Mutating a minibinder against a hemolysin-type calcium-binding protein

The target was a hemolysin-type calcium-binding protein from an unclassified Novosphingobium, or possibly one domain of it: MADNIYSDGSAFYTPGTTGNDVLVALTGGTQLDAGAGRDNLNGSSGNDVLTGGKGDDFMWGGAGDDTFLWHSADLGTDGTTVDRVYDFEGAGNIHGDNLVFYGFGVGSSLTVAGTQSLAGGAVIYKYILNDTATGHSETLYVTSVNGAALTTDDYHFYSSVPASI

The starting design was a 78-residue minibinder: EILEVKYKIDPNNMTPDSFEELIDKVFELDEKNSGKLVVFLFENFSSPIEKKAVDIFAENIASYLKRLFGDKIEVIIR

Co-folded model of the target and the binder:
Amino acid sequence: MADNIYSDGSAFYTPGTTGNDVLVALTGGTQLDAGAGRDNLNGSSGNDVLTGGKGDDFMWGGAGDDTFLWHSADLGTDGTTVDRVYDFEGAGNIHGDNLVFYGFGVGSSLTVAGTQSLAGGAVIYKYILNDTATGHSETLYVTSVNGAALTTDDYHFYSSVPASI
Amino acid sequence: EILEVKYKIDPNNMTPDSFEELIDKVFELDEKNSGKLVVFLFENFSSPIEKKAVDIFAENIASYLKRLFGDKIEVIIR
């Protein structure tokens, strides 16, 4: 049985387990951090932060301007990890969803490796995410709701790592 | 010809594997010589908190199916 973890707004940060989890934000403005495993993360309304962590994760931002976040340390070491963002909104615009890559080296990249146009007007983009700090990579499938490719207004690389606790 | 797919959504059926199974089934039916597809998403829950979670997931699925198939598909949440 999958672990179901619901964020009710009582805390900003909602962690998962090392297992395959289903995390659902019942209120906006929260952070879901699934940890290891093959996880399903669901934002709702509001501006949420979704971190899949290690493993192949499925992410849904929902309404609002959402942030999908990767840490360099969580990229798989053999290049086989596949993460999925199913509802990226606002591609090509300053406002909208965004991807954030923390701890990545200078010259890291997000490169289009394929596309699939959908009958309803969206486009699935296959991206290869490369991290120069580690030499690791993974595949990201991003469904762009408006069909546009992500630009540097939509994704951001940061070489800083969050301060230790 | 109108083909129907019925899929139950509850807290035990919201995993990545469950979602991929639904998507594969809808694609399989679309490949057959059929016209319009109707997908019924039946919600099941035992608390108001579970209802909110199931509603969120069902809406995500419905929106995604509509993006995949456009006017060929109708998605009904029950």
């Amino acid at each position: 049985m999958a672990d179901n973890i619901y964020s009710d707004g009582s805390a900003f940060y909602t962690p998962g387990t090392t297992g395959n989890d289903v995390l659902v934000a019942l209120t906006g403005g929260t952070q879901l951090d699934a940890g290891a495993g093959r996880d399903n993360l669901n934002g709702s309304s509001g501006n949420d932060v979704l971190t899949g962590g290690k493993g192949d994760d499925f992410m849904w931002g929902g309404a609002g301007d959402d942030t999908f976040l990767w840490h360099s340390a969580d990229l798989g070491t053999d290049g086989t990890t596949v993460d999925r963002v199913y509802d990226f909104e606002g591609a090509g615009n300053i406002h909208g969803d965004n991807l954030v890559f923390y701890g990545f080296g200078v010259g890291s990249s997000l490169t289009v490796a394929g596309t699939q146009s959908l009958a309803g007007g969206a486009v699935i983009y296959k991206y290869i995410l490369n991290d120069t700090a580690t030499g690791h990579s993974e595949t990201l499938y991003v469904t762009s709701v408006n069909g546009a490719a992500l630009t540097t207004d939509d994704y951001h690389f940061y070489s800083s790592v969050p301060a230790s606790i | 010809e109108i083909l129907e797919v019925k899929y139950k959504i509850d807290p035990n059926n919201m995993t990545p594997d469950s979602f991929e199974e639904l998507i594969d089934k809808v694609f399989e039916l679309d490949e057959k010589n059929s016209g319009k597809l109707v997908v019924f998403l039946f919600e099941n829950f035992s608390s108001p908190i579970e209802k909110k979670a199931v509603d969120i997931f069902a809406e995500n699925i419905a929106s995604y199916l509509k993006r995949l198939f456009g006017d060929k598909i109708e998605v009904i949440i029950r």

The site consisted of strands and neighboring loops. Target residues Y6, V22, V24 and L26 formed a largely hydrophobic patch, F58, W60 and Y86 formed an aromatic one, and the loops contributed R38 and the stretch from L118 to A122. All structures and effects on binding described here came from a prediction model, not from laboratory experiments.

Helix 1 of the binder placed P16 and F19 against the aromatic patch, while D17 and E20 formed salt bridges with target R38. The preceding binder loop made backbone hydrogen bonds to target N4 and N40. Helix 2 laid I49, K52, A53 and I56 across the hydrophobic patch, met target W60 with N60 and Y64, and reached the target's L118 loop with R67 and L68.

1. P16E, in helix 1, was predicted to impair binding relative to the starting design. Proline had rested against target R38, D39, N40 and F58. Glutamate formed a salt bridge with R38 and still touched F58, but lost D39 and N40, while binder F19 and E20 both lost contact with target F58. The longer, charged side chain probably cost more in packing than its salt bridge returned. The starting design remained the running best.

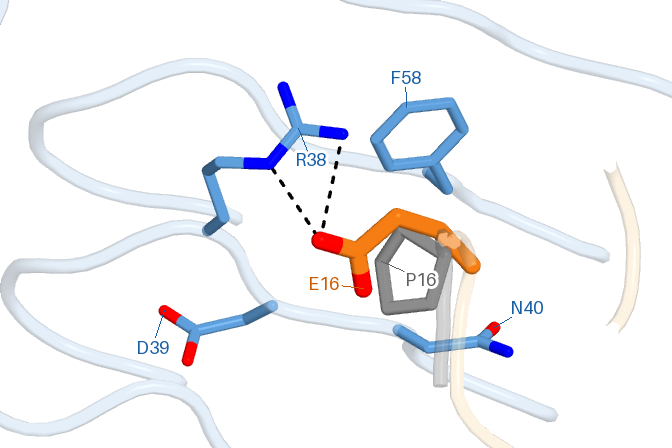
P16E with target R38, D39, N40 and F58, showing the old side chain in gray, the new one in orange and target residues in blue. Here and below, any dashes link polar atoms that lie close in one sampled model; only those that persist from model to model count as bonds in the text.

2. M14Q, in the loop before helix 1, was predicted to be harmless. The polar glutamine gave up methionine's contact with target V22 but kept the backbone hydrogen bond to target N40. Elsewhere, binder N12 gained a hydrogen bond to target N4 and binder F57 reached target V22 and V24, while binder K52 and I56 left the hydrophobic patch. These shifts may have offset one another. Neutral mutations such as this were not carried forward.

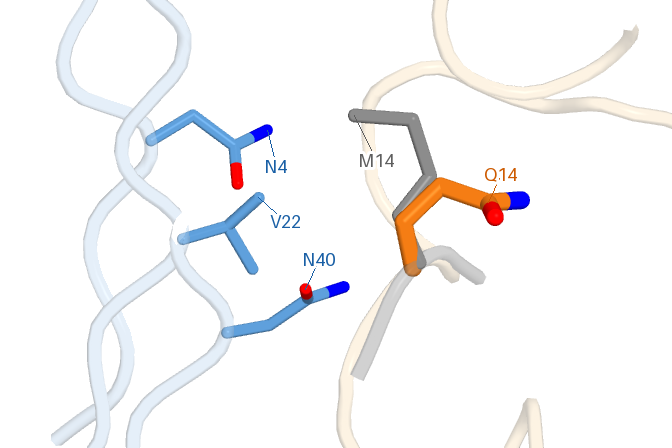
M14Q with target N4, V22 and N40.

3. L68M, in helix 2, was expected neither to help nor to hurt. Methionine kept the backbone hydrogen bond with target A119 but lost leucine's contact with target L118, and binder R67 lost its hydrogen bond to the backbone of target Y86. Neither lost interaction appeared essential.

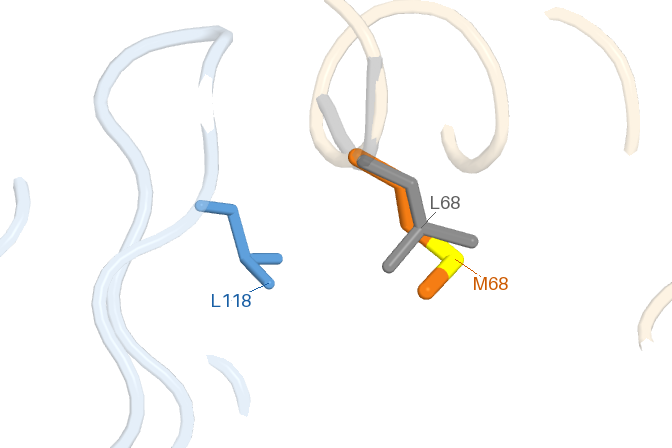
L68M beside target L118.

4. P16A was predicted to improve binding. Of proline's contacts with target R38, D39, N40 and F58, alanine kept only F58. However, binder T15 now met target V22, and binder E20 gained a salt bridge with target R84. Taken with P16E, this suggested that a small, helix-favoring residue here let its neighbors settle against the target. This design became the running best.

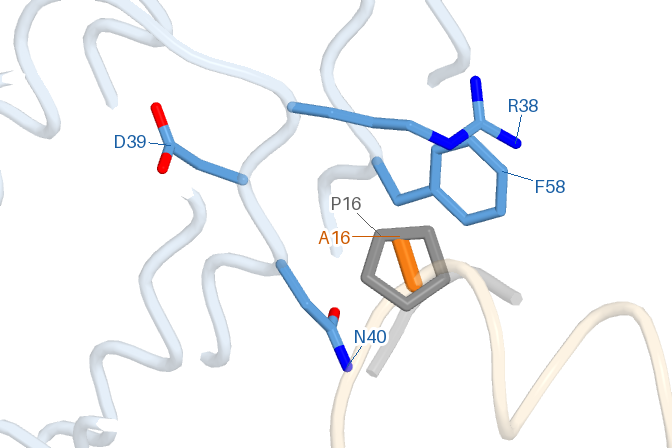
P16A with target R38, D39, N40 and F58.

5. N12K, added to the P16A design, left predicted binding essentially unchanged. The loop asparagine had only grazed target A2, and lysine found no lasting partner, so little was at stake.

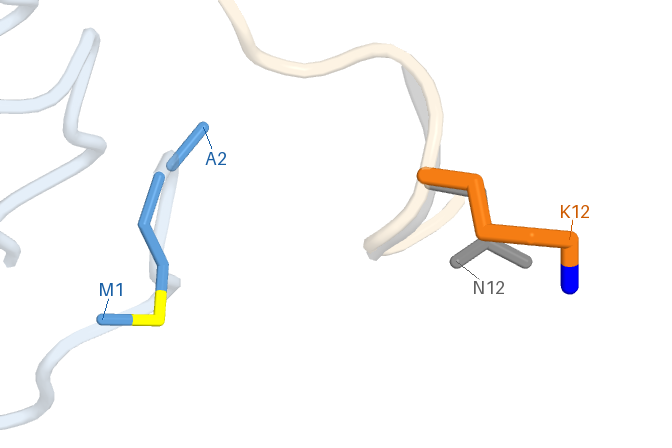
N12K near target M1 and A2.

6. E4I, in the binder's first strand, was predicted to be harmless. Neither glutamate nor isoleucine made sustained contact with the target, which probably explained why removing the charge mattered so little.

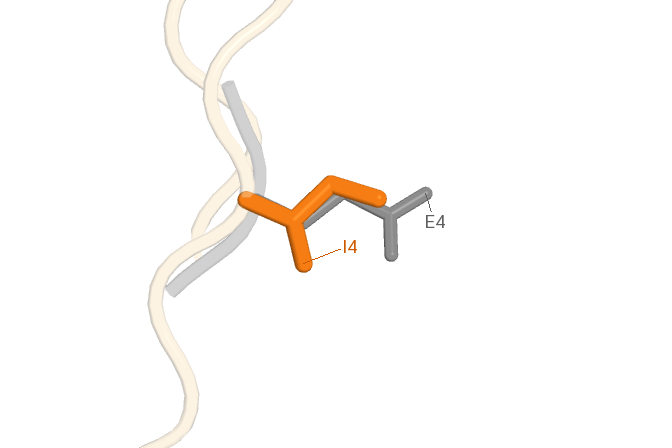
E4I, with no target residue near enough to show.

7. For I49A, in helix 2, no real change in binding was predicted. Isoleucine had leaned on target Y6, whereas alanine only brushed Y6 and L26. A large hydrophobic side chain seemed dispensable here.

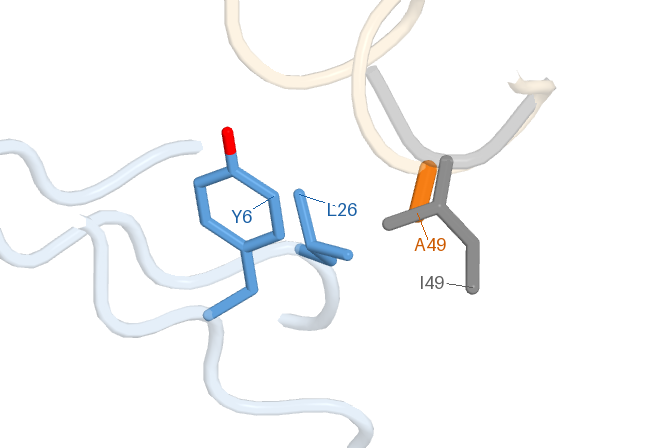
I49A with target Y6 and L26.

8. P11A was expected to have little effect. Both residues made the loop's hydrogen bond to target N4 through the backbone, so that bond apparently did not need proline's rigid ring.

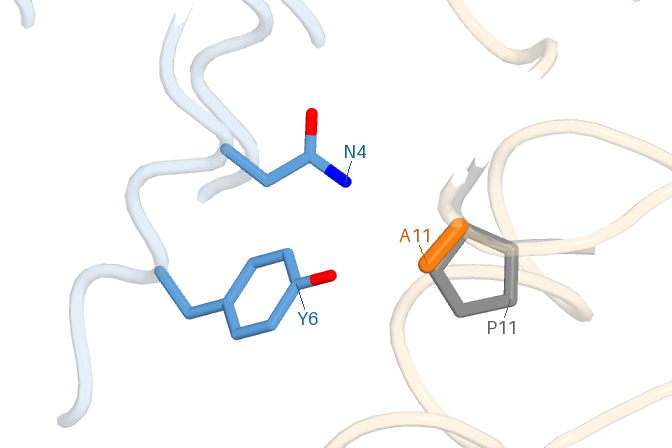
P11A with target N4 and Y6.

9. R67L, in helix 2, was predicted to be harmless. Leucine could not reproduce arginine's hydrogen bond to the backbone of target Y86, but it preserved the backbone bond with target G120 and the contacts with target A122 and V145. Its hydrocarbon side chain plausibly stood in for the nonpolar stem of arginine.

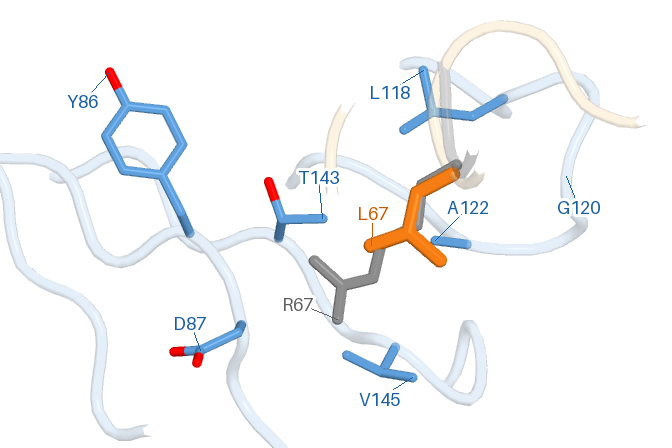
R67L with target Y86, D87, L118, G120, A122, T143 and V145.

10. K66Q made no appreciable difference to predicted binding. Lysine and glutamine alike only skimmed target G120, suggesting that the charge at this helix 2 position contributed little.

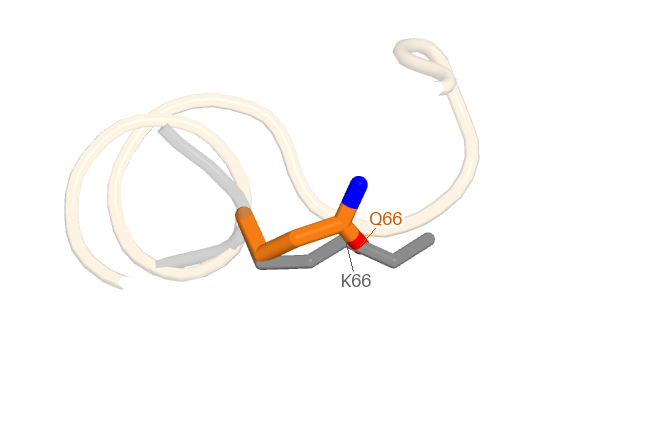
K66Q, with no target residue close enough to be drawn.

11. P11H was predicted neither to improve nor to impair binding. Like proline and alanine, histidine held target N4 through a backbone hydrogen bond, and its ring added no contact.

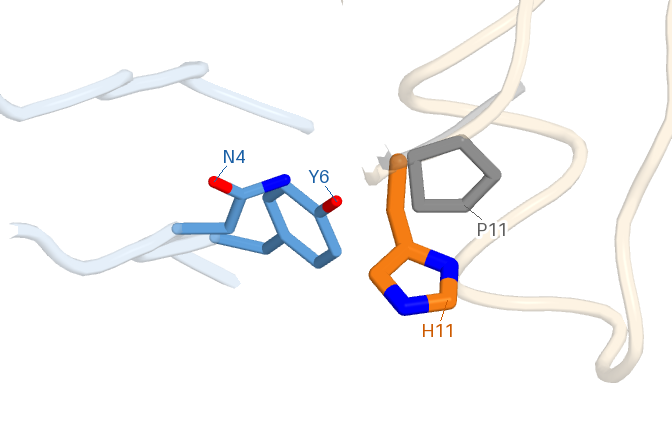
P11H with target N4 and Y6.

12. T15S, just before helix 1, was expected to be neutral. Threonine had sat against target V22, while serine, which lacks its methyl group, made only glancing contact with target A2, V22 and N40. The V22 contact that had appeared with P16A was therefore unlikely to explain that mutation's benefit alone.

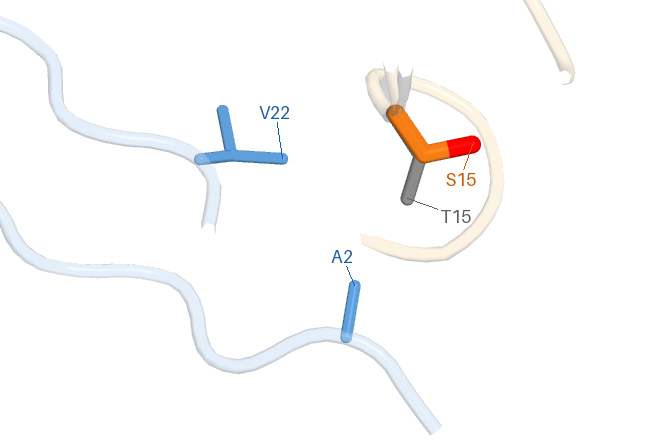
T15S with target A2 and V22.

13. I49Q was predicted to be harmless. Glutamine kept isoleucine's contact with target Y6 and also reached target L26. With alanine tolerated too, neither size nor polarity seemed decisive at this position.

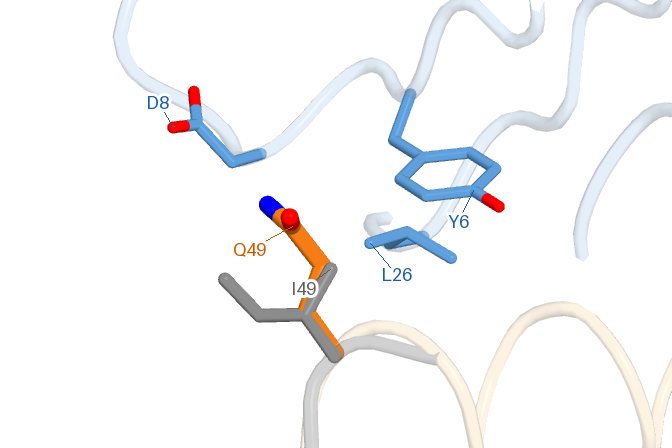
I49Q with target Y6, D8 and L26.

14. L68M, this time in the P16A design, left predicted binding about the same. Here methionine retained leucine's contact with target L118 and added a backbone hydrogen bond with target A119. The contacts differed from those of design 3, but the two hydrophobic residues again looked interchangeable.

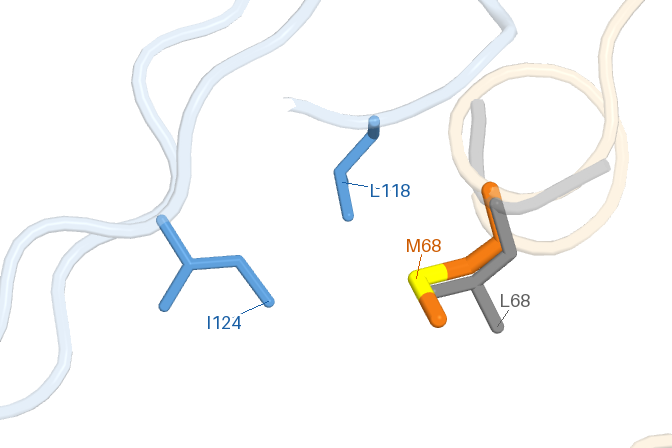
L68M with target L118 and I124.

15. F19L, in helix 1, was predicted to be helpful. Leucine touched the same target residues as phenylalanine: F58, W60 and Y86. The gains lay along the helix, where binder A16 reached target R38, binder I23 reached target Y86, and binder F27 reached target L118. Meanwhile, binder T15 left target V22, and binder R67 lost its hydrogen bonds to target Y86 and G120. The smaller side chain may have let more of helix 1 lie against the target while still covering the aromatic patch. P16A+F19L became the running best.

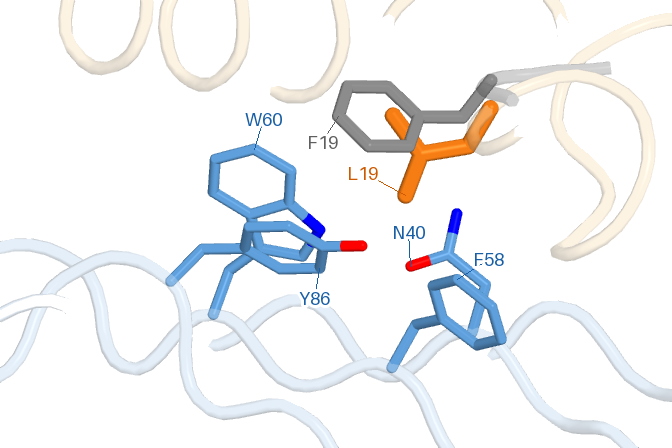
F19L with target N40, F58, W60 and Y86.

16. P11H, now added to P16A+F19L, was expected neither to help nor to hurt. Histidine kept proline's backbone bond to target N4, and also lay against that residue and hydrogen-bonded to it through the side chain. Binder T15 met target V22, and binder L68 met target L118. These added contacts did not explain the unchanged outcome.

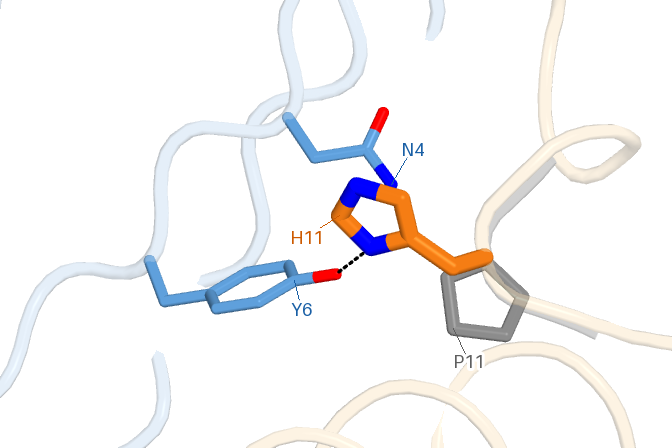
P11H beside target N4 and Y6.

17. N60G, in helix 2, was predicted to be harmless. Asparagine had hydrogen-bonded to target N42 and rested on target W60, whereas glycine kept only a faint contact with W60. Binder I56 gained contact with target N42, and binder F57 with target V22 and V24, which may have compensated. The running best did not change.

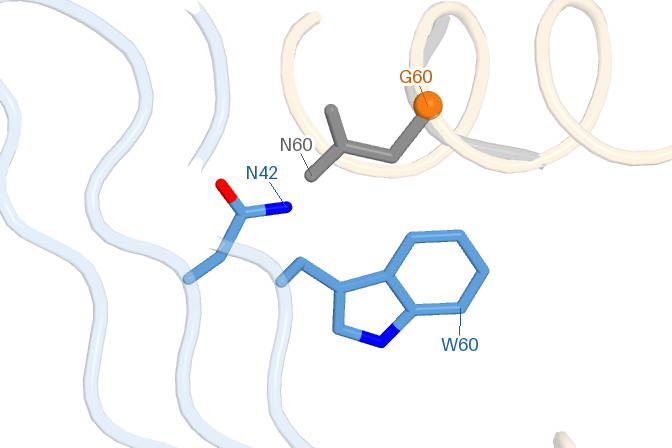
N60G with target N42 and W60.

The best design overall was P16A+F19L, which was predicted to bind far better than the start and had a confidently modelled interface: EILEVKYKIDPNNMTADSLEELIDKVFELDEKNSGKLVVFLFENFSSPIEKKAVDIFAENIASYLKRLFGDKIEVIIR

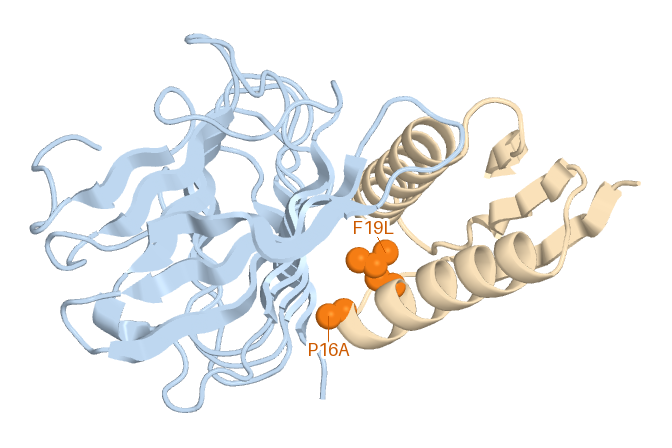
The final complex, with the target in pale blue, the binder in pale orange and the side chains of P16A and F19L as orange spheres.

For this target, the predictions favored a binder whose helix 1 lay along the aromatic patch of F58, W60 and Y86. They preferred a small alanine at binder position 16 and a medium-sized hydrophobic leucine at 19. Hydrophobic I23 and F27 extended that face to target Y86, L118 and I124. Acidic D17 and E20 paired with target R38, and E20 also with target R84. These supporting positions were never mutated, so their roles were inferred from contacts alone.

Helix 2 supplied most of the remaining interface. Binder A53 and I56 offered nonpolar side chains to target Y6, V24 and L26, and aromatic binder Y64 met target W60, Y86 and T143, although these too went untested. Binder R67 and L68 held the target loop from A119 to A122 through backbone hydrogen bonds, with R67 also forming a salt bridge to target E89 in the final model. Binder positions 11, 14, 15, 49, 60, 67 and 68 all touched the target but tolerated the substitutions tried.

The predictions argued against glutamate or proline at binder position 16 and against the bulkier phenylalanine at 19. They did not reliably reward extra contacts at the mutated residue. What they favored was smaller side chains at these two helix 1 positions, probably because these let neighboring residues fit the target better.